# Side-chain swaps in a nanobody against a Prevotella sortase

The target is a sortase from Prevotella, possibly one domain of it: MTLYHSSRVVVDKPDILHSRESLDFGKGFYLTRLRSQADKYAERFIRLYNSAVLNIYHFDENLEGFTSHVFEKYDGDWIDYIVACRRLQGHTLYDIIEGGIADDKVYNTVDLYMQGIYTKEQALDMLIYKKPNNQICITSQELLDRNLHYVKSIIL

The starting binder is a nanobody, numbered sequentially along its chain: QVQLQESGGGLVQPGGSLRLSCAASGRALSDYSASWFRQAPGKEREFVAVAAKEDGYTFYADSVQGRFTVSRDDAKNTVYLQMNSLKPEDTAVYYCAILEMLSRENPQRYWGQGTQVTVSS

In silico complex, binder last:
Amino acid sequence: MTLYHSSRVVVDKPDILHSRESLDFGKGFYLTRLRSQADKYAERFIRLYNSAVLNIYHFDENLEGFTSHVFEKYDGDWIDYIVACRRLQGHTLYDIIEGGIADDKVYNTVDLYMQGIYTKEQALDMLIYKKPNNQICITSQELLDRNLHYVKSIIL
Amino acid sequence: QVQLQESGGGLVQPGGSLRLSCAASGRALSDYSASWFRQAPGKEREFVAVAAKEDGYTFYADSVQGRFTVSRDDAKNTVYLQMNSLKPEDTAVYYCAILEMLSRENPQRYWGQGTQVTVSS
């Protein structure tokens, strides 16, 4: 399948070690299935940094030998995993994770829960009608090297 | 050594159309992604549209999607912006730009002088 990564530079060899830390699913290489989502991130990069790069990959979906998980909604399992990732750097249970990432409202709701202002039920109730803005996070360099194949970049 | 010259701006009523042109000289436009930005009074310059050199890729800011069309004619060394269904919020100076990657991490954008677009009754 085709996956997209918006960045400041061409990423022809994705590298976990140089990825951002303390993201929703922890340290990893983040991609999207949706060109429209990648385009939105590229517009932000143009606004902040006066340029953007849309990196395009072919992903081999044969995950034999790797662990994977999909969070289909903002639920109790999702929020527990997100909180664990935010509190415990290097908390990675899966080689590849797909699920909803935090926009501003989702981020604030999780933050209020972590501060003890919301109960877990209150946080989940605030998110029950929110459609997930999903990304794929690959946390394994071996999986990146084996399954994610660079196709091209578009300079913006 | 690149020069970009915008033209086609003017005064138009809401709902009207304009077509901007940006002629490049000194460099072949086919080697670059070409883009349009705009700046309204008191605001930061913002992205409008890009015609990438790769694969005919085009991309638009959310505020202009479906109303504006960017295109390029590499034989004429020119990029265009067709603006339809214009709104007062589209009032700005419109700039043509190209992007050169001086190194893997050193982008340099070159700008035209700008052309004024005014949308009002």

All structures and effects on binding are computational predictions, not measurements.

## 1. Ser33→Tyr, Glu54→Ile and Phe59→Lys

When Ser33→Tyr, Glu54→Ile and Phe59→Lys are modeled together, the complex is greatly destabilized, and no reliable binding mode emerges. In the starting binder, Ser33 of CDR1 hydrogen-bonds to the backbone of target Ile155. In CDR2, Glu54 lies against target Ile154, and Phe59 against target Asp39 and Glu43. Tyrosine may be too large for serine's place, but the swaps cannot be judged separately.

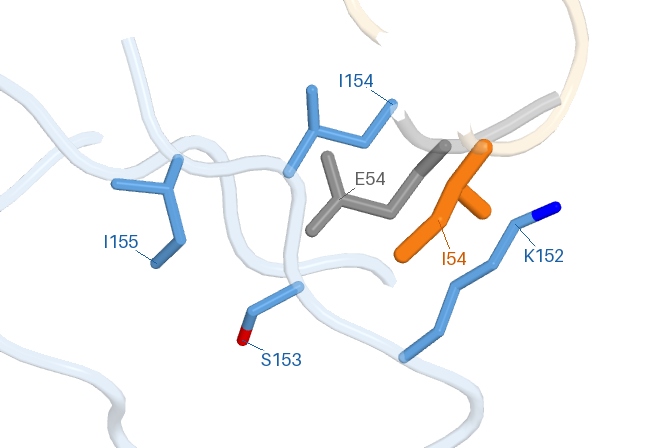
Glu54→Ile laid onto the starting pose near target Ile154 and Ile155, with the old side chain gray, the new one orange and target residues blue. In every panel, a dashed line is a polar contact in that particular model; only those that persist from model to model count as bonds in the text.

## 2. Ser33→Thr and Pro107→Leu

Ser33→Thr with Pro107→Leu leaves the binder's predicted hold tighter than at the start. Thr33 keeps the hydrogen bond and also touches target Ile155 and Leu156, nonpolar neighbors that suit its extra methyl group. In CDR3, Leu107 meets target Ser51 as proline did. Added packing is a plausible explanation, although neither swap is isolated. This variant becomes the current lead.

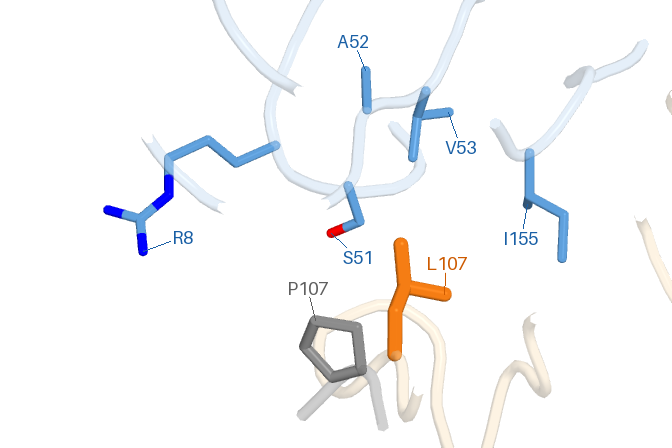
Pro107→Leu near target Ser51, Ala52 and Val53.

## 3. Thr33→Ser, Tyr57→Lys and Leu99→Val

The change is Thr33→Ser, Tyr57→Lys and Leu99→Val, and the predicted effect is a looser hold. Tyr57 in CDR2 rests against target Arg35, Leu54, Ile154 and Leu156 and hydrogen-bonds to target Asp39. Lysine retains only the contact with that arginine, bringing like charges together. Ser33 gives up threonine's packing, while the shorter Val99 in CDR3 keeps target Ile155 but loses Ser51 and Leu156. Each swap thins the interface, and none is kept.

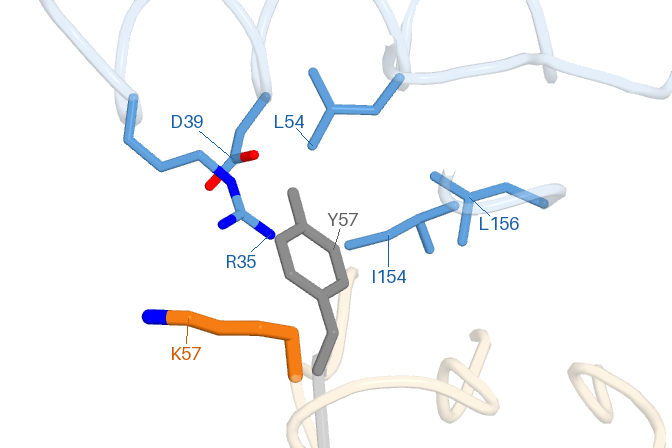
Tyr57→Lys among target Arg35, Asp39, Leu54, Ile154 and Leu156.

## 4. Phe59→Leu and Arg104→Lys

For this binder, Phe59→Leu with Arg104→Lys is predicted to help binding. Phe59 touches target Glu43 and Leu156, whereas leucine settles along the target helix at Asp39, Ala42 and Glu43. In CDR3, Lys104 preserves arginine's salt bridge to target Asp12 and its main-chain hydrogen bond with target Val10. It loses a side-chain bond to that valine's backbone but now lies against both residues. A closer fit at either site could explain the gain, and both swaps enter the current lead.

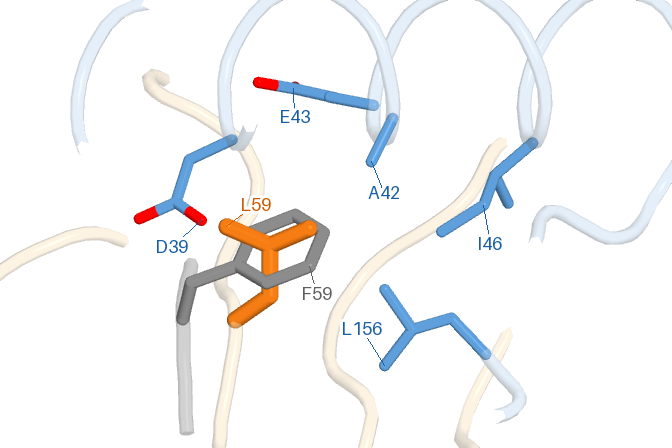
Phe59→Leu beside target Asp39, Ala42, Glu43 and Leu156.

## 5. Thr33→Lys and Lys104→Ala

Modeling Thr33→Lys with Lys104→Ala severely destabilizes the complex, leaving the binder without a dependable placement. Lysine puts a long, charged chain where threonine fits against target Ile155 and Leu156, and alanine cannot form the salt bridge to target Asp12. Either could be responsible, and both are discarded.

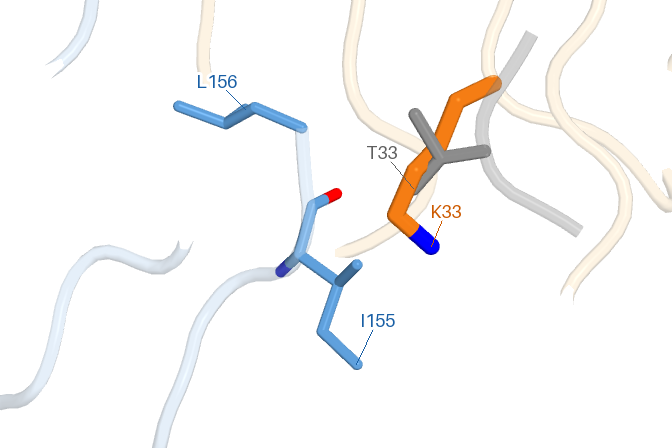
Thr33→Lys beside target Ile155 and Leu156.

## 6. Asn106→Pro, Gln108→Ile and Arg109→Phe

The CDR3 swaps Asn106→Pro, Gln108→Ile and Arg109→Phe leave the predicted hold tighter than the current lead's. Neither Asn106 nor Gln108 engages the target steadily. Pro106, however, nestles against target Ser51, Val53 and Ile155, with a backbone hydrogen bond to the serine, and Ile108 reaches target Asn50.

There are costs: Phe109 makes no lasting contact, forfeiting arginine's hydrogen bonds to the backbone of target Asn50 and Leu156, and binder Leu107 leaves target Ser51. The new packing, perhaps helped by proline stiffening the loop, appears to outweigh these losses. All three swaps carry forward into the current lead.

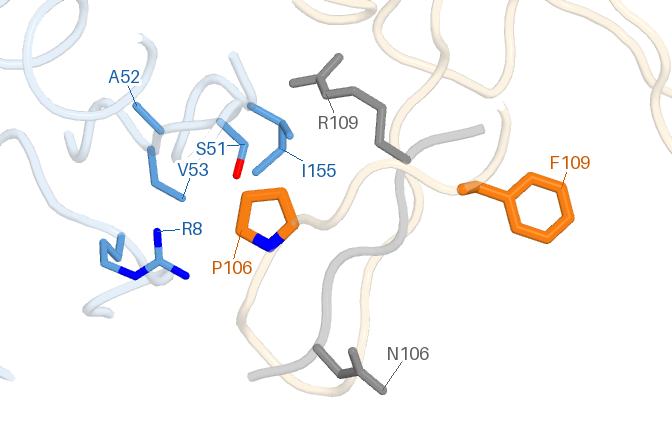
Asn106→Pro and Arg109→Phe, with the old binder laid onto the new pose, shown with target Ser51, Val53 and Ile155.

## 7. Tyr57→Lys and Pro106→Ala

Here the change is Tyr57→Lys with Pro106→Ala, and the predicted hold is far looser, with no credible docked arrangement. The swaps remove the rings lying against target Leu54, Ile154 and Leu156 on one side and target Val53 and Ile155 on the other. Variant 3 still docks with Lys57, so the combination or the altered background probably matters. The current lead stands.

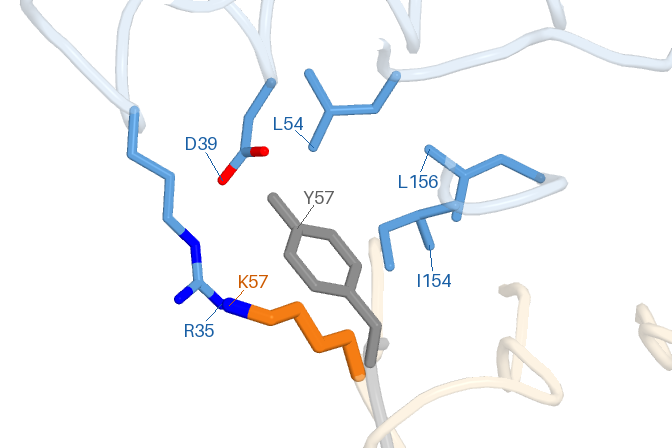
Tyr57→Lys laid onto the current lead's pose near target Arg35, Asp39 and Leu54.

## 8. Tyr57→Ile and Lys104→Met

Tyr57→Ile with Lys104→Met is predicted to hinder binding greatly, and the binder's position becomes uncertain. Isoleucine is hydrophobic but lacks tyrosine's reach and its hydroxyl for target Asp39. Methionine approximates lysine's shape without the charge that pairs with target Asp12. Nonpolar bulk alone seems insufficient at one or both sites, and neither swap is retained.

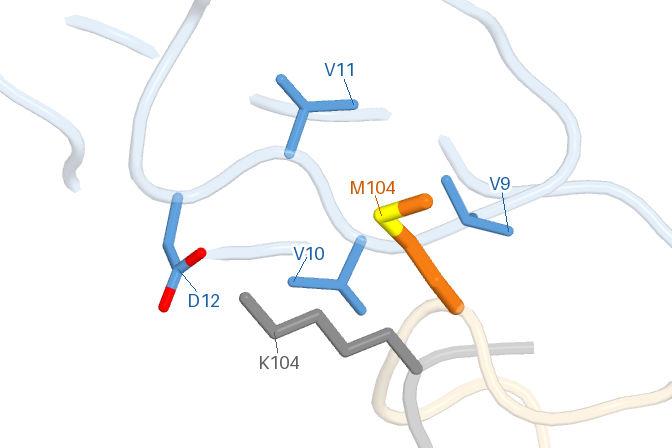
Lys104→Met laid onto the current lead's pose beside target Val10 and Asp12.

## 9. Glu54→Leu and Tyr57→Arg

When Glu54→Leu and Tyr57→Arg are modeled, the complex is strongly destabilized and has no well-defined geometry. Binder Glu54 now touches target Ile154 and Ile155 and hydrogen-bonds to the latter's backbone, which a leucine side chain cannot do. Arg57 might pair with target Asp39, but it would also bring positive charge toward target Arg35. The pair is dropped.

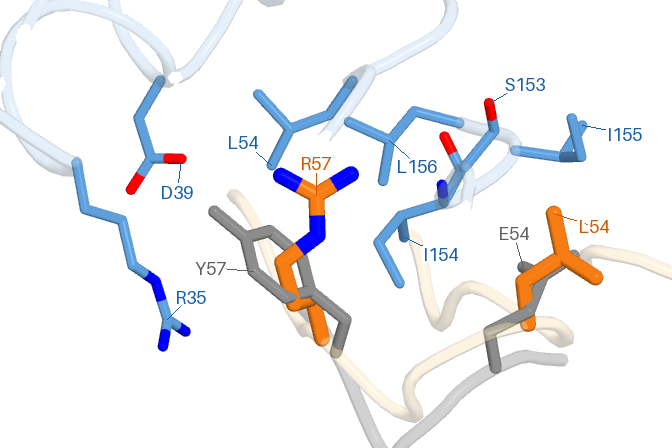
Tyr57→Arg and Glu54→Leu laid onto the current lead's pose near target Arg35, Asp39, Ile154 and Ile155.

## 10. Thr33→Ile and Ala52→Lys

Thr33→Ile with Ala52→Lys leaves the predicted hold much looser, without a trustworthy binding mode. Isoleucine lacks the hydroxyl that bonds to the backbone of target Ile155. Binder Ala52 in CDR2 only grazes target Ile154, Ile155 and Leu156, yet there may be little room there for a long, charged chain. The current lead is unchanged.

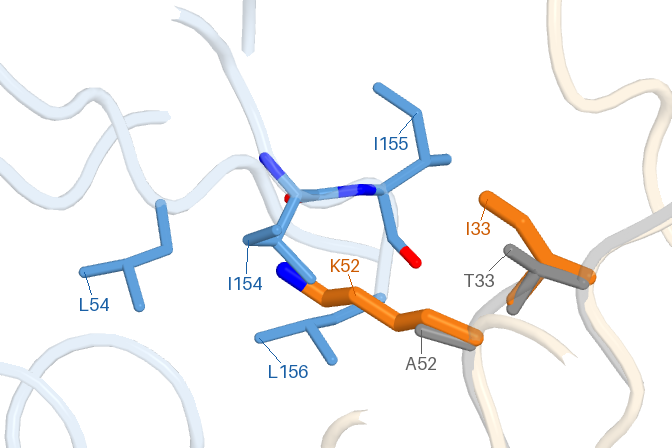
Ala52→Lys and Thr33→Ile laid onto the current lead's pose beside target Ile154, Ile155 and Leu156.

## 11. Leu59→Ile and Leu99→Ala

With Leu59→Ile and Leu99→Ala as the change, the predicted effect is a looser hold. Ile59 keeps target Asp39 and gains Leu156 but leaves Ala42 and Glu43 on the helix. Ala99 merely brushes target Ser51 and Ile155, whereas leucine sits against Ser51 and Leu156. Binder Glu54 also loses its grip on the target's terminal strand. Side-chain shape and length probably matter here, and both leucines stay.

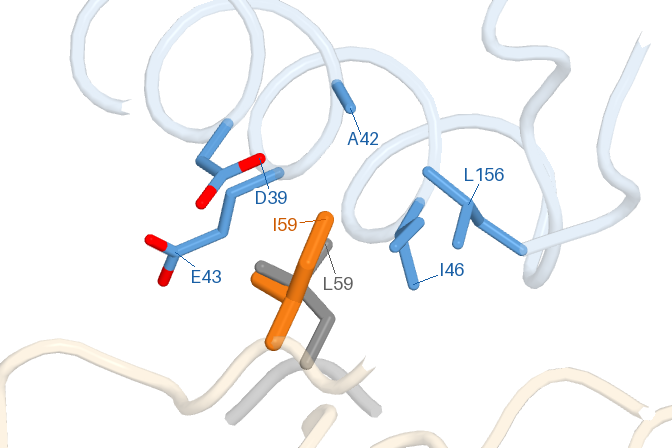
Leu59→Ile near target Asp39, Ala42, Glu43 and Leu156.

## 12. Lys104→Pro and Pro106→Asn

For this binder, Lys104→Pro with Pro106→Asn is expected to hinder binding. Proline has neither a charge nor a backbone NH, and Pro104 touches only target Val9, losing the salt bridge to Asp12 and the main-chain bond with Val10. Asn106 again finds no steady partner, vacating target Ser51, Val53 and Ile155. The complex still forms, but CDR3 appears less well anchored, and the variant is set aside.

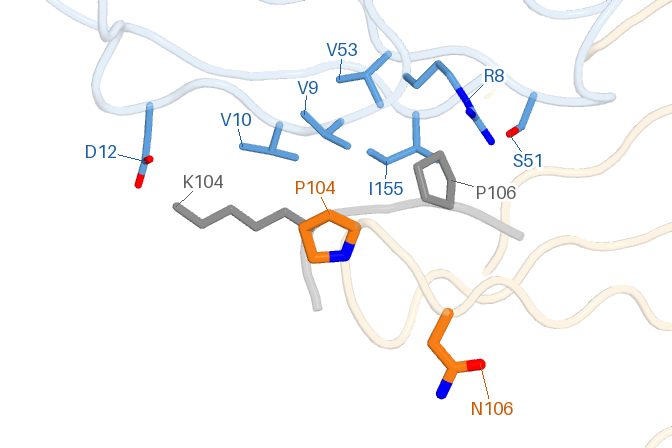
Lys104→Pro and Pro106→Asn with target Val9, Val10, Asp12, Ser51, Val53 and Ile155.

## 13. Asp55→Arg, Tyr57→Asp and Leu99→Glu

Modeling Asp55→Arg, Tyr57→Asp and Leu99→Glu greatly destabilizes the complex, and no convincing placement remains. Binder Asp55 in CDR2 forms a salt bridge with target Lys152, which arginine would be expected to repel. Asp57 would approach the like-charged target Asp39, and Glu99 would put a charge beside target Leu156. Any of these mismatches could contribute, and none is adopted.

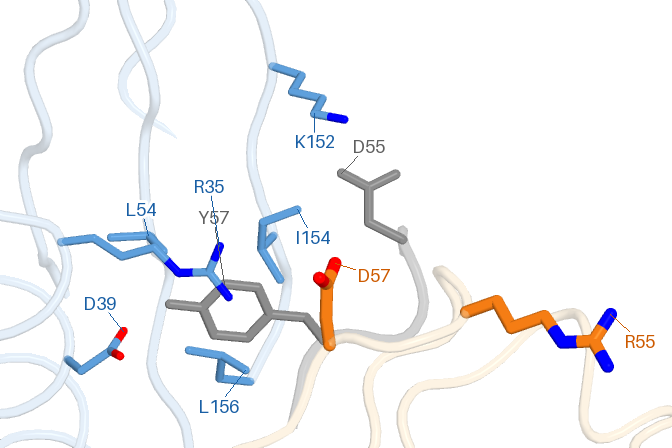
Tyr57→Asp and Asp55→Arg laid onto the current lead's pose near target Arg35, Asp39 and Lys152.

## 14. Ala52→Leu and Glu105→Asp

Ala52→Leu with Glu105→Asp leaves the predicted hold far looser, with the docking unresolved. Leucine suits the nonpolar character of target Ile154 and Leu156, but may crowd them, as lysine may in variant 10. Glu105 in CDR3 lies against target Val9 and forms a salt bridge with target Arg8, which the shorter aspartate might not reach. Both swaps are rejected.

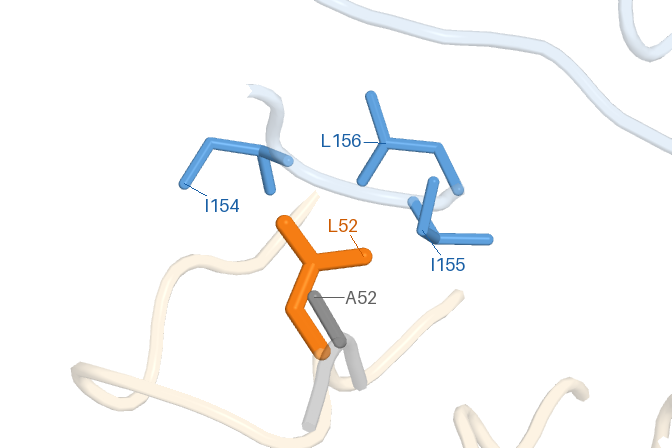
Ala52→Leu laid onto the current lead's pose beside target Ile154, Ile155 and Leu156.

## 15. Asp55→Glu, Leu59→Asn and Lys104→Met

The change is Asp55→Glu, Leu59→Asn and Lys104→Met, and the predicted effect is a much looser hold with no reliable orientation. Glu55 keeps the charge facing target Lys152 but alters its reach, and Asn59 offers a polar amide where leucine meets target Ala42. Met104 again removes the partner for target Asp12, a suggestive but unproven link with variant 8. The current lead remains.

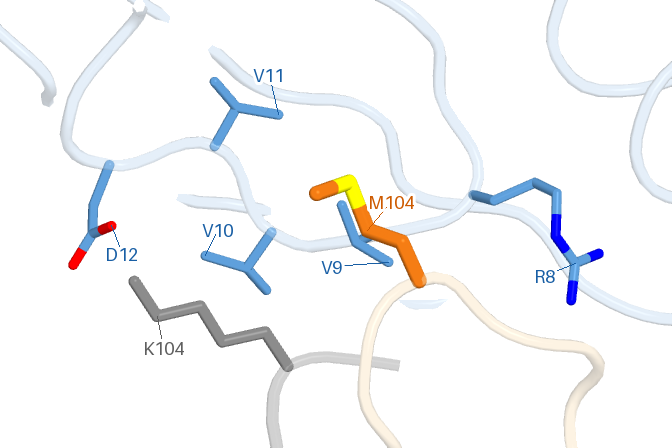
Lys104→Met laid onto the current lead's pose near target Arg8, Val10 and Asp12.

## The resulting design and what the target favors

The best design overall is variant 6: QVQLQESGGGLVQPGGSLRLSCAASGRALSDYTASWFRQAPGKEREFVAVAAKEDGYTLYADSVQGRFTVSRDDAKNTVYLQMNSLKPEDTAVYYCAILEMLSKEPLIFYWGQGTQVTVSS

It carries Ser33→Thr, Phe59→Leu, Arg104→Lys, Asn106→Pro, Pro107→Leu, Gln108→Ile and Arg109→Phe. Its interface is modeled with confidence, and its predicted binding is far better than that of the starting nanobody.

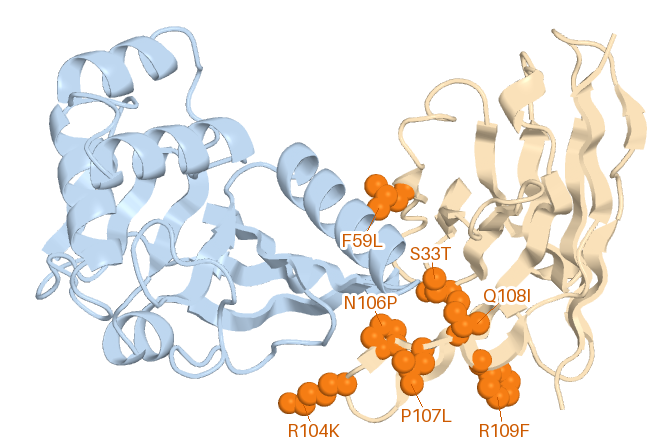
The final complex, with the target pale blue, the binder pale orange and side chains that differ from the start as orange spheres.

Because every variant combines swaps, preferences at single positions are inferences. Around the target's terminal strand, the predictions favor a small hydroxyl-bearing threonine at binder position 33, alanine at 52, a hydrogen-bonding glutamate at 54, and nonpolar leucine and proline at 99 and 106. Binder Tyr57 links that strand to the target helix through its ring and hydroxyl, and Leu59 fits along the helix. Complementary charges complete the interface: binder Asp55 with target Lys152, binder Lys104 with target Asp12, and binder Glu105 with target Arg8.

The predictions argue against side chains larger than threonine at binder position 33 or alanine at 52, replacing Tyr57, shortening Leu99, giving up Pro106, and removing or reversing the paired charges.